# Tuning a minibinder against a Desulfovibrio DUF3168 protein

Our target is a DUF3168 domain-containing protein from Desulfovibrio.

Target sequence: MILELLTELEVFLQQALATVPLPSPERGAGELAPARVFLGAIPRTTEEHKAFPCAVLRWQKGEDTEEDSSETVDILLGVYSPAGLDIAETWIAVLVGRLRRLLLEHRCLGKWEMELPLTSAKPDPEKQQERFHIATISTQWRRTLPSDPVMEA

Starting minibinder: SNYKSFYSDKIDAEDEEKIEEILDNLAEEGYDVLGYVALKSENGEYVTAFVRKDGKLLALRIPVPEGKIAQEVPLPEDVDVDELVEDIAELNQ

Folding the sequences together gives this model.
Amino acid sequence: MILELLTELEVFLQQALATVPLPSPERGAGELAPARVFLGAIPRTTEEHKAFPCAVLRWQKGEDTEEDSSETVDILLGVYSPAGLDIAETWIAVLVGRLRRLLLEHRCLGKWEMELPLTSAKPDPEKQQERFHIATISTQWRRTLPSDPVMEA
Amino acid sequence: SNYKSFYSDKIDAEDEEKIEEILDNLAEEGYDVLGYVALKSENGEYVTAFVRKDGKLLALRIPVPEGKIAQEVPLPEDVDVDELVEDIAELNQ
């Protein structure tokens, strides 16, 4: 179940982020590129700043009841900005705003329905790295479990 | 004001008049100011002004109190500036 949801979210993010070119200074001054989408984490073989701009889908927890399943998935968004004045904060806000509005407009992915509240936050200020601009959108998804067809007939 | 704005509670109240002066100067230089945020970083206070000039939507980073445009960055043309200011406010509270 969680792999199906993560696959649906990955496709959703790839499509949504393809229309938002973001600062990509590792490609050259003034270069813009869509964020890359990763499941779980940025690959360890990639220098951290070279993976930016990025979106990381991170499963947090799941719960099954007799009637439904629920999954919590965080979307971590990141933009890297070299030293100097830091414009990436504006781009993170653009990205967060767009994803929130798309998620609120399209609350269903396959058999999963997103629950409210939809929340977003920046990291703890004490843990912020200079140049790395991160925001997290926390999503919660629910689906009904299939009923026994023999019992319903 | 005629546009959406946000001031972080970390901004010195004494600097609000200077920020209004900065915005007036932008208008005199031909920028159509659509909204702004005033924030504080490790490097001091700054304004990010969202403006249109020559048909392009831009974000201008302006240190306070100096008032000189330090960075100019294009924004996607379909960005709603009022919504962007609200999003920045939520992220900085």

Every structure and every change in binding here is a computational prediction, and none is confirmed by measurement.

## The second helix and the neighbouring sheet

We begin with two substitutions in the binder, valine 73 to isoleucine and aspartate 78 to asparagine. Following these, the binder is predicted to bind the target more weakly. Val73, on the fifth strand, rests against the target's Ile87 and Trp91, while Asp78, in a loop, forms a salt bridge with the target's Arg98. The variant has no reliable bound structure, so we cannot inspect its contacts. Either the extra bulk or the missing charge could be responsible, and we keep the starting design.

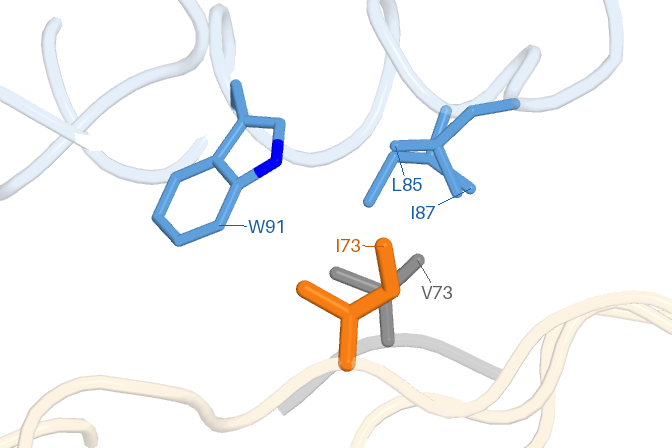
Valine 73 to isoleucine, with the old side chain gray, the new one orange, and the target's Leu85, Ile87 and Trp91 blue. Dashes in these pictures mark polar contacts in a single prediction; the text counts only contacts that most of the models share.

Now take aspartate 87 to tryptophan, on the binder's second helix. In this variant, the predicted interaction with the target is greatly weakened. Asp87 pairs with the target's Arg100 and Arg101, whereas the tryptophan version cannot be placed with confidence. Plausibly, a large aromatic ring fits poorly where a small polar group meets these arginines.

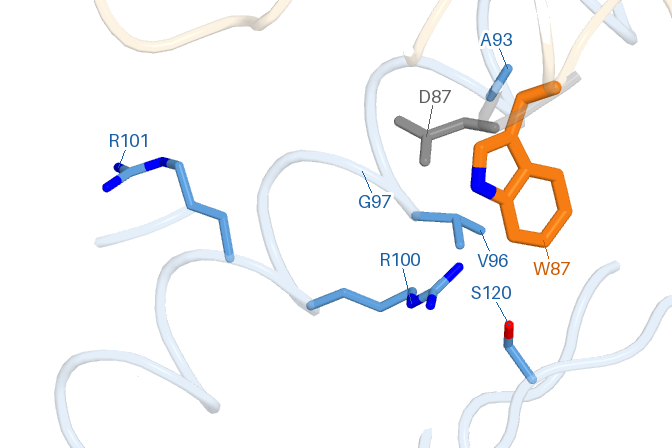
Aspartate 87 to tryptophan, among target residues including Arg100 and Arg101.

The next candidate combines phenylalanine 50 to asparagine with leucine 84 to valine. It shows much poorer predicted binding. Phe50, on the third strand, lies against the target's Thr90, and Leu84, on the second helix, covers the target's Ala93 and Val94. No dependable complex emerges afterwards. Both substitutions remove nonpolar surface facing the target's helix, a likely cost, though we cannot divide it between them.

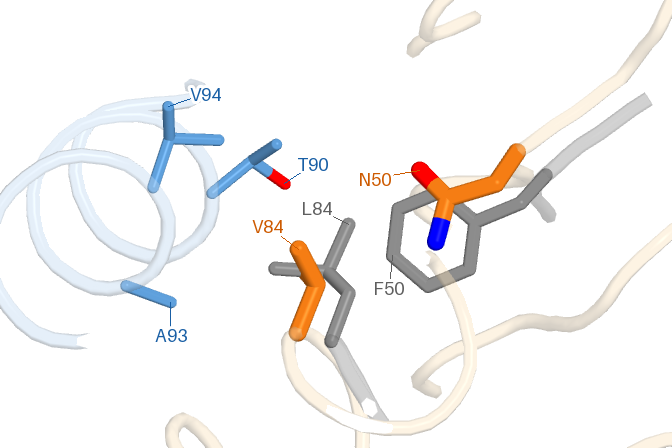
Leucine 84 to valine and phenylalanine 50 to asparagine, with the target's Thr90, Ala93 and Val94.

What about leucine 39 to arginine together with aspartate 87 to asparagine? For this variant, the computed strength of binding grows. On the second strand, Leu39 only grazes the target's Glu89. Arg39 forms a salt bridge with it, although this brings a positive charge near the target's Lys122. Meanwhile, Asn87 replaces the aspartate's salt bridges with a hydrogen bond to the target's Arg100, and the binder's Glu83 loses its packing against the target's Arg101. The new charge pair is a tempting explanation, but this candidate alone cannot establish it. We carry both substitutions forward.

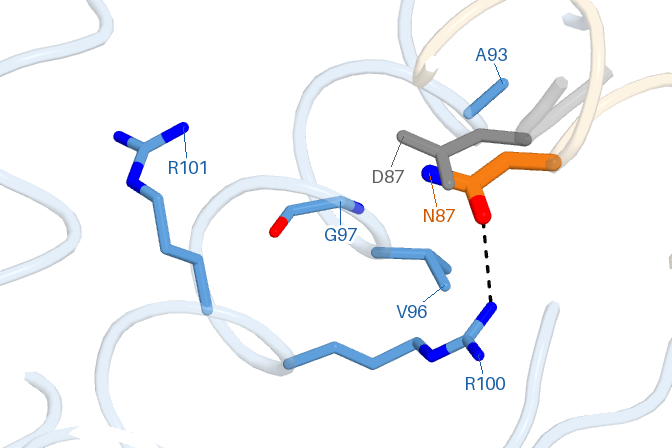
Aspartate 87 to asparagine, with the target's Ala93, Val96, Gly97, Arg100 and Arg101.

## The loop before the second helix

Here we change aspartate 78 to arginine. Following this substitution, the binder is expected to bind far more weakly than the best design so far. Asp78 pairs with the target's Arg98, so reversing its charge would presumably turn attraction into repulsion. That remains an inference, because the variant's position on the target is uncertain.

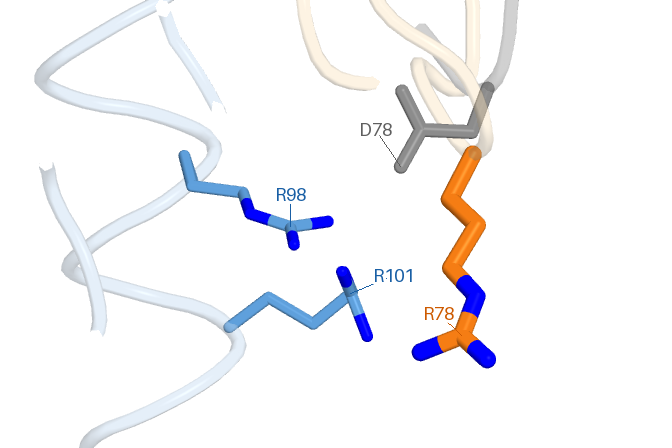
Aspartate 78 to arginine, near the target's Arg98 and Arg101.

One residue along comes valine 79 to proline. In this variant, the modelled interaction is sharply weakened. Val79 makes a hydrophobic contact with the target's Val94, and we have no trustworthy picture of what the proline does instead. Proline restricts the backbone and lacks an amide hydrogen, so it may reshape the loop.

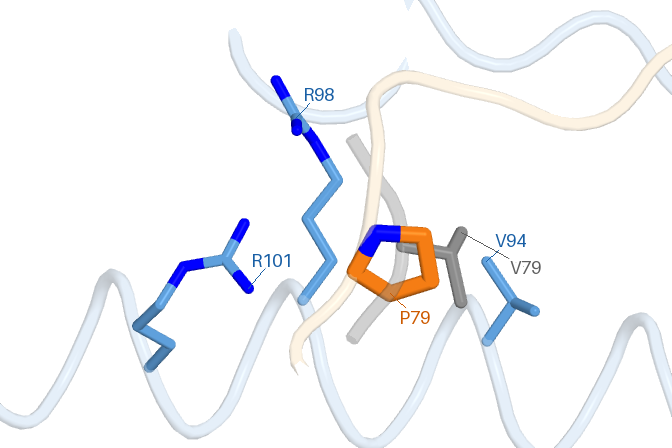
Valine 79 to proline, with the target's Val94, Arg98 and Arg101.

## Along the target's helix, from Asp86 to Arg101

Back on the sheet, we try arginine 39 to asparagine. This variant shows poorer binding in the prediction. The salt bridge to the target's Glu89 disappears, and the shorter asparagine finds no lasting partner. The like charge near the target's Lys122 goes too, which suggests that the bridge is worth more than that repulsion costs. Arg39 stays.

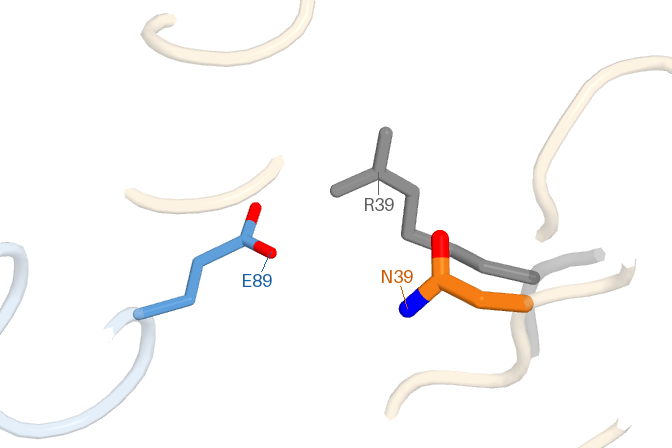
Arginine 39 to asparagine, beside the target's Glu89.

Next is phenylalanine 50 to tyrosine. Here the predicted strength of binding grows. The ring still sits against the target's Thr90, and the residue now hydrogen-bonds to it as well. Threonine offers both a methyl group and a hydroxyl, and tyrosine appears to suit that mixed character. This becomes the best design so far.

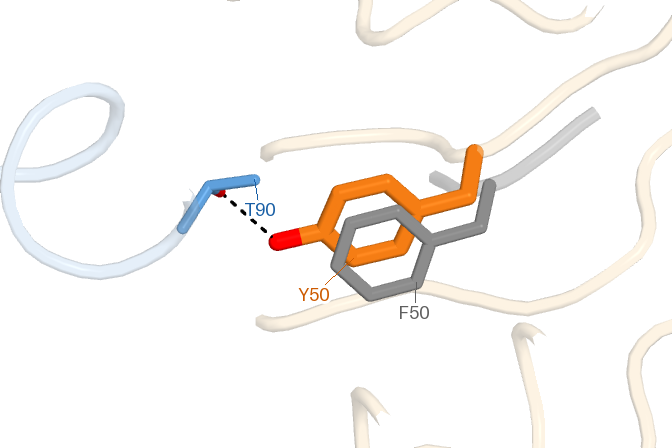
Phenylalanine 50 to tyrosine, beside the target's Thr90.

On the fourth strand, we change alanine 59 to tryptophan. Following this, the binder is predicted to bind about as strongly as before. Ala59 hardly reaches the target's Ile87, while Trp59 spreads across the target's Leu85, Asp86, Ile87 and Thr90 and hydrogen-bonds to that threonine. However, the binder's Arg61 loses its packing and salt bridge with the target's Asp86. The gains and losses may cancel, a reason to always check a large side chain's neighbours. We keep alanine.

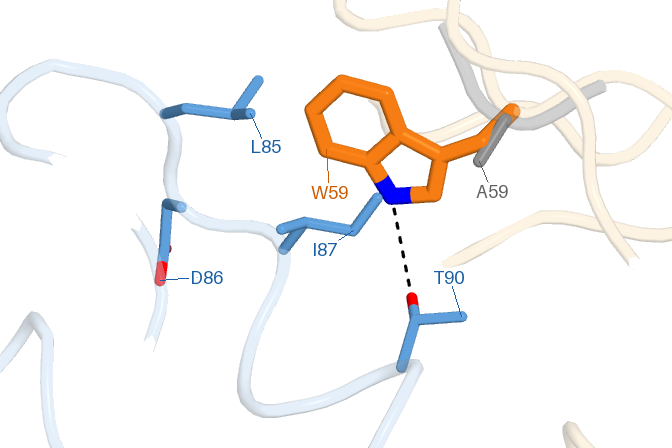
Alanine 59 to tryptophan, with the target's Leu85, Asp86, Ile87 and Thr90.

On the second helix, consider glutamate 83 to asparagine. In this variant, the computed interaction is roughly preserved. Glu83 forms a salt bridge with the target's Arg101, whereas Asn83 merely brushes the target's Gly97. But the binder's Asp78 now picks up Arg101, which may compensate. With no clear advantage, the substitution is left behind.

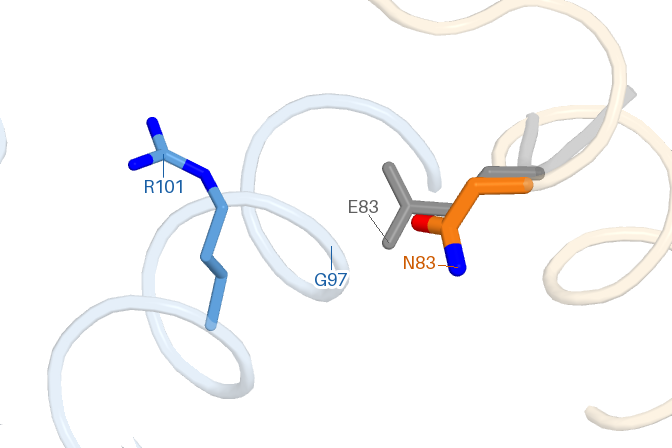
Glutamate 83 to asparagine, near the target's Gly97 and Arg101.

Now we try tyrosine 50 to asparagine. The variant shows much poorer predicted binding. Tyr50 provides packing and a hydrogen bond at the target's Thr90, and without it no convincing bound arrangement is found. Asparagine can form hydrogen bonds too, so polarity alone seems insufficient. Since phenylalanine also supports a complex, the ring's reach and surface probably matter most.

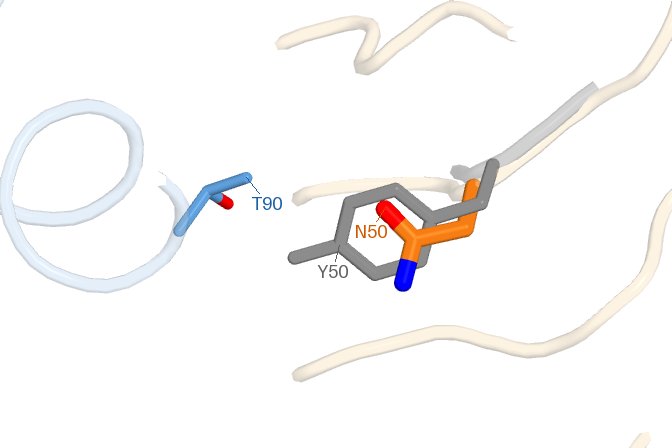
Tyrosine 50 to asparagine, with the variant laid onto the earlier design's pose beside the target's Thr90.

Then comes arginine 39 to glutamine. For this variant, the expected strength of binding shrinks. Glutamine still reaches the target's Glu89, but offers a neutral hydrogen bond in place of the salt bridge. Taken with the asparagine result at this position, that points to a preference for positive charge as well as length.

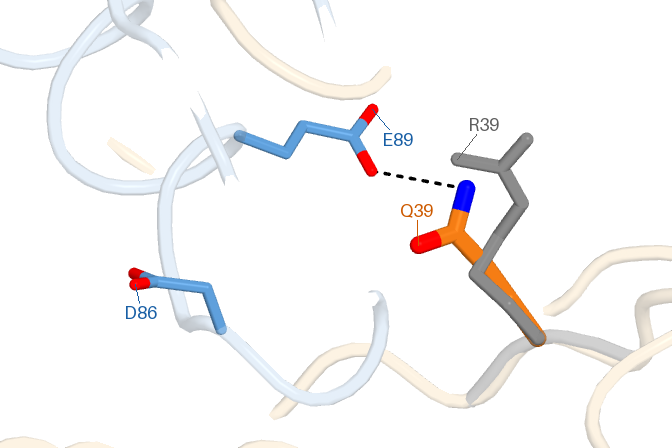
Arginine 39 to glutamine, with the target's Asp86 and Glu89.

## Around the target's Ile87, Glu89 and Trp91

In the binder's loop, we change proline 76 to glutamate. Following this substitution, the binder is modelled to bind far more weakly. Pro76 leans on the target's Trp91. Glu76 instead pairs with the target's Arg98, and the binder's Asp78 loses its own bridge to that arginine. The binder's Leu75 also comes off Trp91, although its Leu91 gains contact with the target's Ser120. So the new salt bridge only replaces an existing one, apparently at the price of hydrophobic packing and perhaps of loop rigidity.

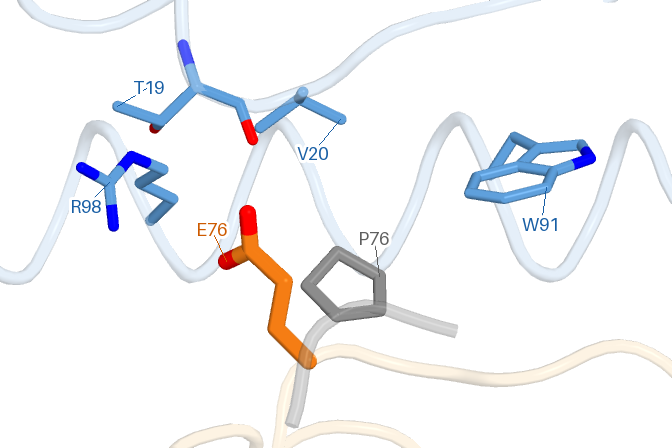
Proline 76 to glutamate, with the target's Thr19, Val20, Trp91 and Arg98.

On the second strand, take valine 37 to proline. In this variant, the predicted interaction is weakened. Val37 makes only glancing contact with the target's Glu89, Pro37 has no consistent contact, and the binder's Leu91 again gains the target's Ser120. These contacts hardly explain the result, though proline may disturb the strand's backbone hydrogen bonding.

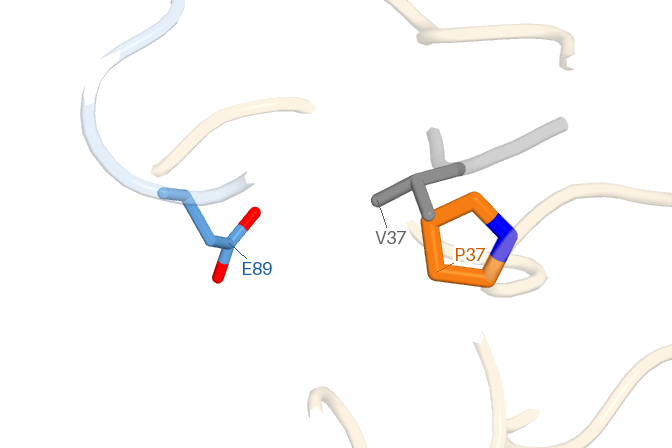
Valine 37 to proline, near the target's Glu89.

On the fifth strand, we try glutamine 71 to glutamate. This variant shows better computed binding. Gln71 touches the target's Ile87 in the starting design, but by now has no stable partner. Glu71 settles against the target's Ala83. Elsewhere, the binder's Arg39 adds a salt bridge to the target's Asp86, while its Arg61 loses packing there. The binder's Leu91 also trades the target's Ala93 for Ser120. Glu71 itself makes no salt bridge with the target, so the benefit may be indirect. We carry it forward.

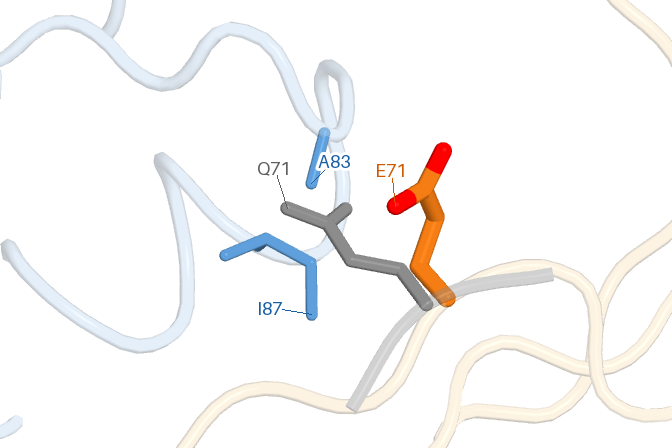
Glutamine 71 to glutamate, with the target's Ala83 and Ile87.

## From the target's Thr90 to Arg100 and Lys122

Now we pair alanine 59 to methionine with leucine 75 to phenylalanine. For this variant, the predicted strength of binding shrinks greatly. Met59 reaches the target's Ile87, Thr90 and Trp91, well beyond alanine's light touch on Ile87. In the loop, Leu75 covers the target's Thr90 and Trp91, but Phe75 keeps only Trp91. The binder's Arg39 loses its bridge to the target's Asp86, while its Leu91 regains the target's Ala93. Two larger side chains may be crowding one patch, though either could be at fault alone.

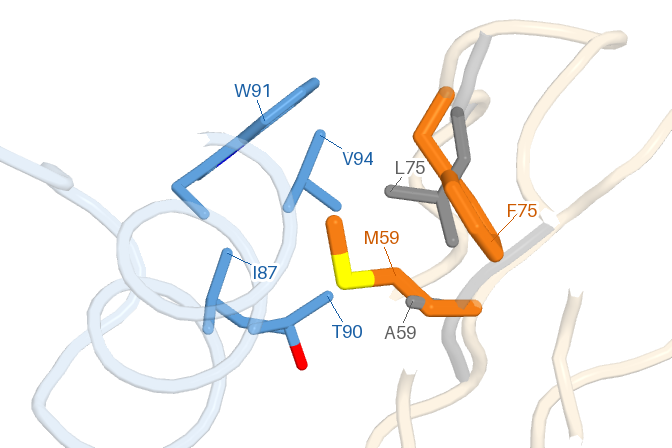
Alanine 59 to methionine and leucine 75 to phenylalanine, with the target's Ile87, Thr90, Trp91 and Val94.

Another candidate joins leucine 75 to phenylalanine with asparagine 92 to glutamine. Following these substitutions, the binder is expected to bind much more weakly. Beforehand, Leu75 nestles against the target's Thr90 and Trp91, and Asn92, at the end of the second helix, hydrogen-bonds to the target's Glu89 and Lys122. Afterwards, the complex is too uncertain to read. Phe75 is a suspect because both of these pairs contain it, but we have not seen it alone.

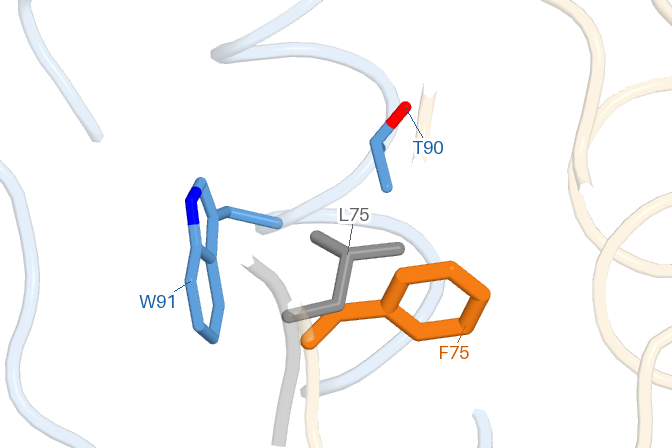
Leucine 75 to phenylalanine, beside the target's Thr90 and Trp91.

Consider next leucine 84 to isoleucine with asparagine 87 to aspartate. In this variant, the modelled interaction is weakened. Leu84 spans the target's Thr90, Ala93 and Val94, while isoleucine, which branches closer to the backbone, retains only Val94. Asp87 turns the hydrogen bond with the target's Arg100 into a salt bridge. Lost packing may outweigh that restored charge pair, but the two effects are not separated, and we keep neither substitution.

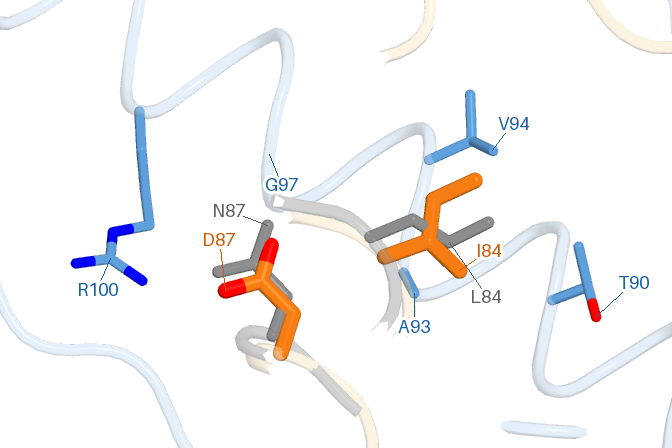
Leucine 84 to isoleucine and asparagine 87 to aspartate, with the target's Thr90, Ala93, Val94, Gly97 and Arg100.

## The whole interface

The best design overall carries leucine 39 to arginine, phenylalanine 50 to tyrosine, glutamine 71 to glutamate and aspartate 87 to asparagine. It is predicted to bind far better than the start, and its interface is modelled with confidence.

Final sequence: SNYKSFYSDKIDAEDEEKIEEILDNLAEEGYDVLGYVARKSENGEYVTAYVRKDGKLLALRIPVPEGKIAEEVPLPEDVDVDELVENIAELNQ

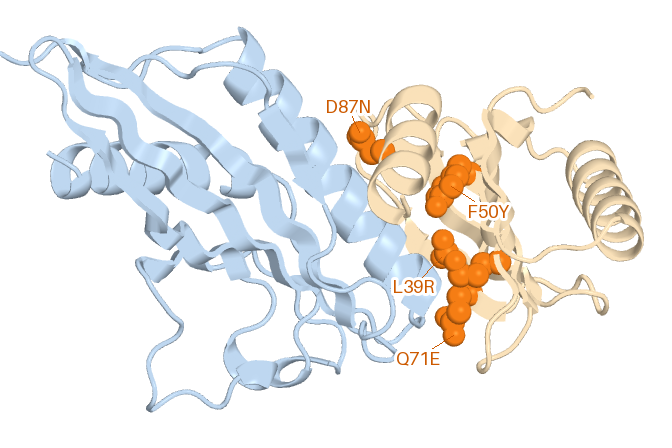
The final complex, with the target pale blue, the binder pale orange, and side chains that differ from the start as orange spheres.

So what does this target want? The predictions favor a closely fitted, largely nonpolar cover over its Ile87, Thr90, Trp91, Ala93 and Val94. The binder supplies this with Val73, Leu75, Pro76, Val79, Leu84 and Ile88, plus an aromatic ring at position 50, preferably tyrosine with its added hydrogen bond.

Around that patch, they favor complementary charges. The binder's Arg39 meets the target's Asp86 and Glu89, its Arg61 also meets Asp86, and its Asp78 and Glu90 meet the target's Arg98 and Arg100, respectively. Glutamate is preferred to glutamine at binder position 71, a small polar residue suits position 87, and the charge at 83 appears dispensable. The binder's Leu91 and Asn92 extend the interface to the target's Lys122.

The predictions argue against shrinking the ring at binder position 50, neutralizing 39, reversing the charge at 78, putting tryptophan at 87, or introducing proline at 37 or 79, and they suggest caution with phenylalanine at 75. Above all, they favor new contacts that leave the packing around the target's Thr90 and Trp91 intact.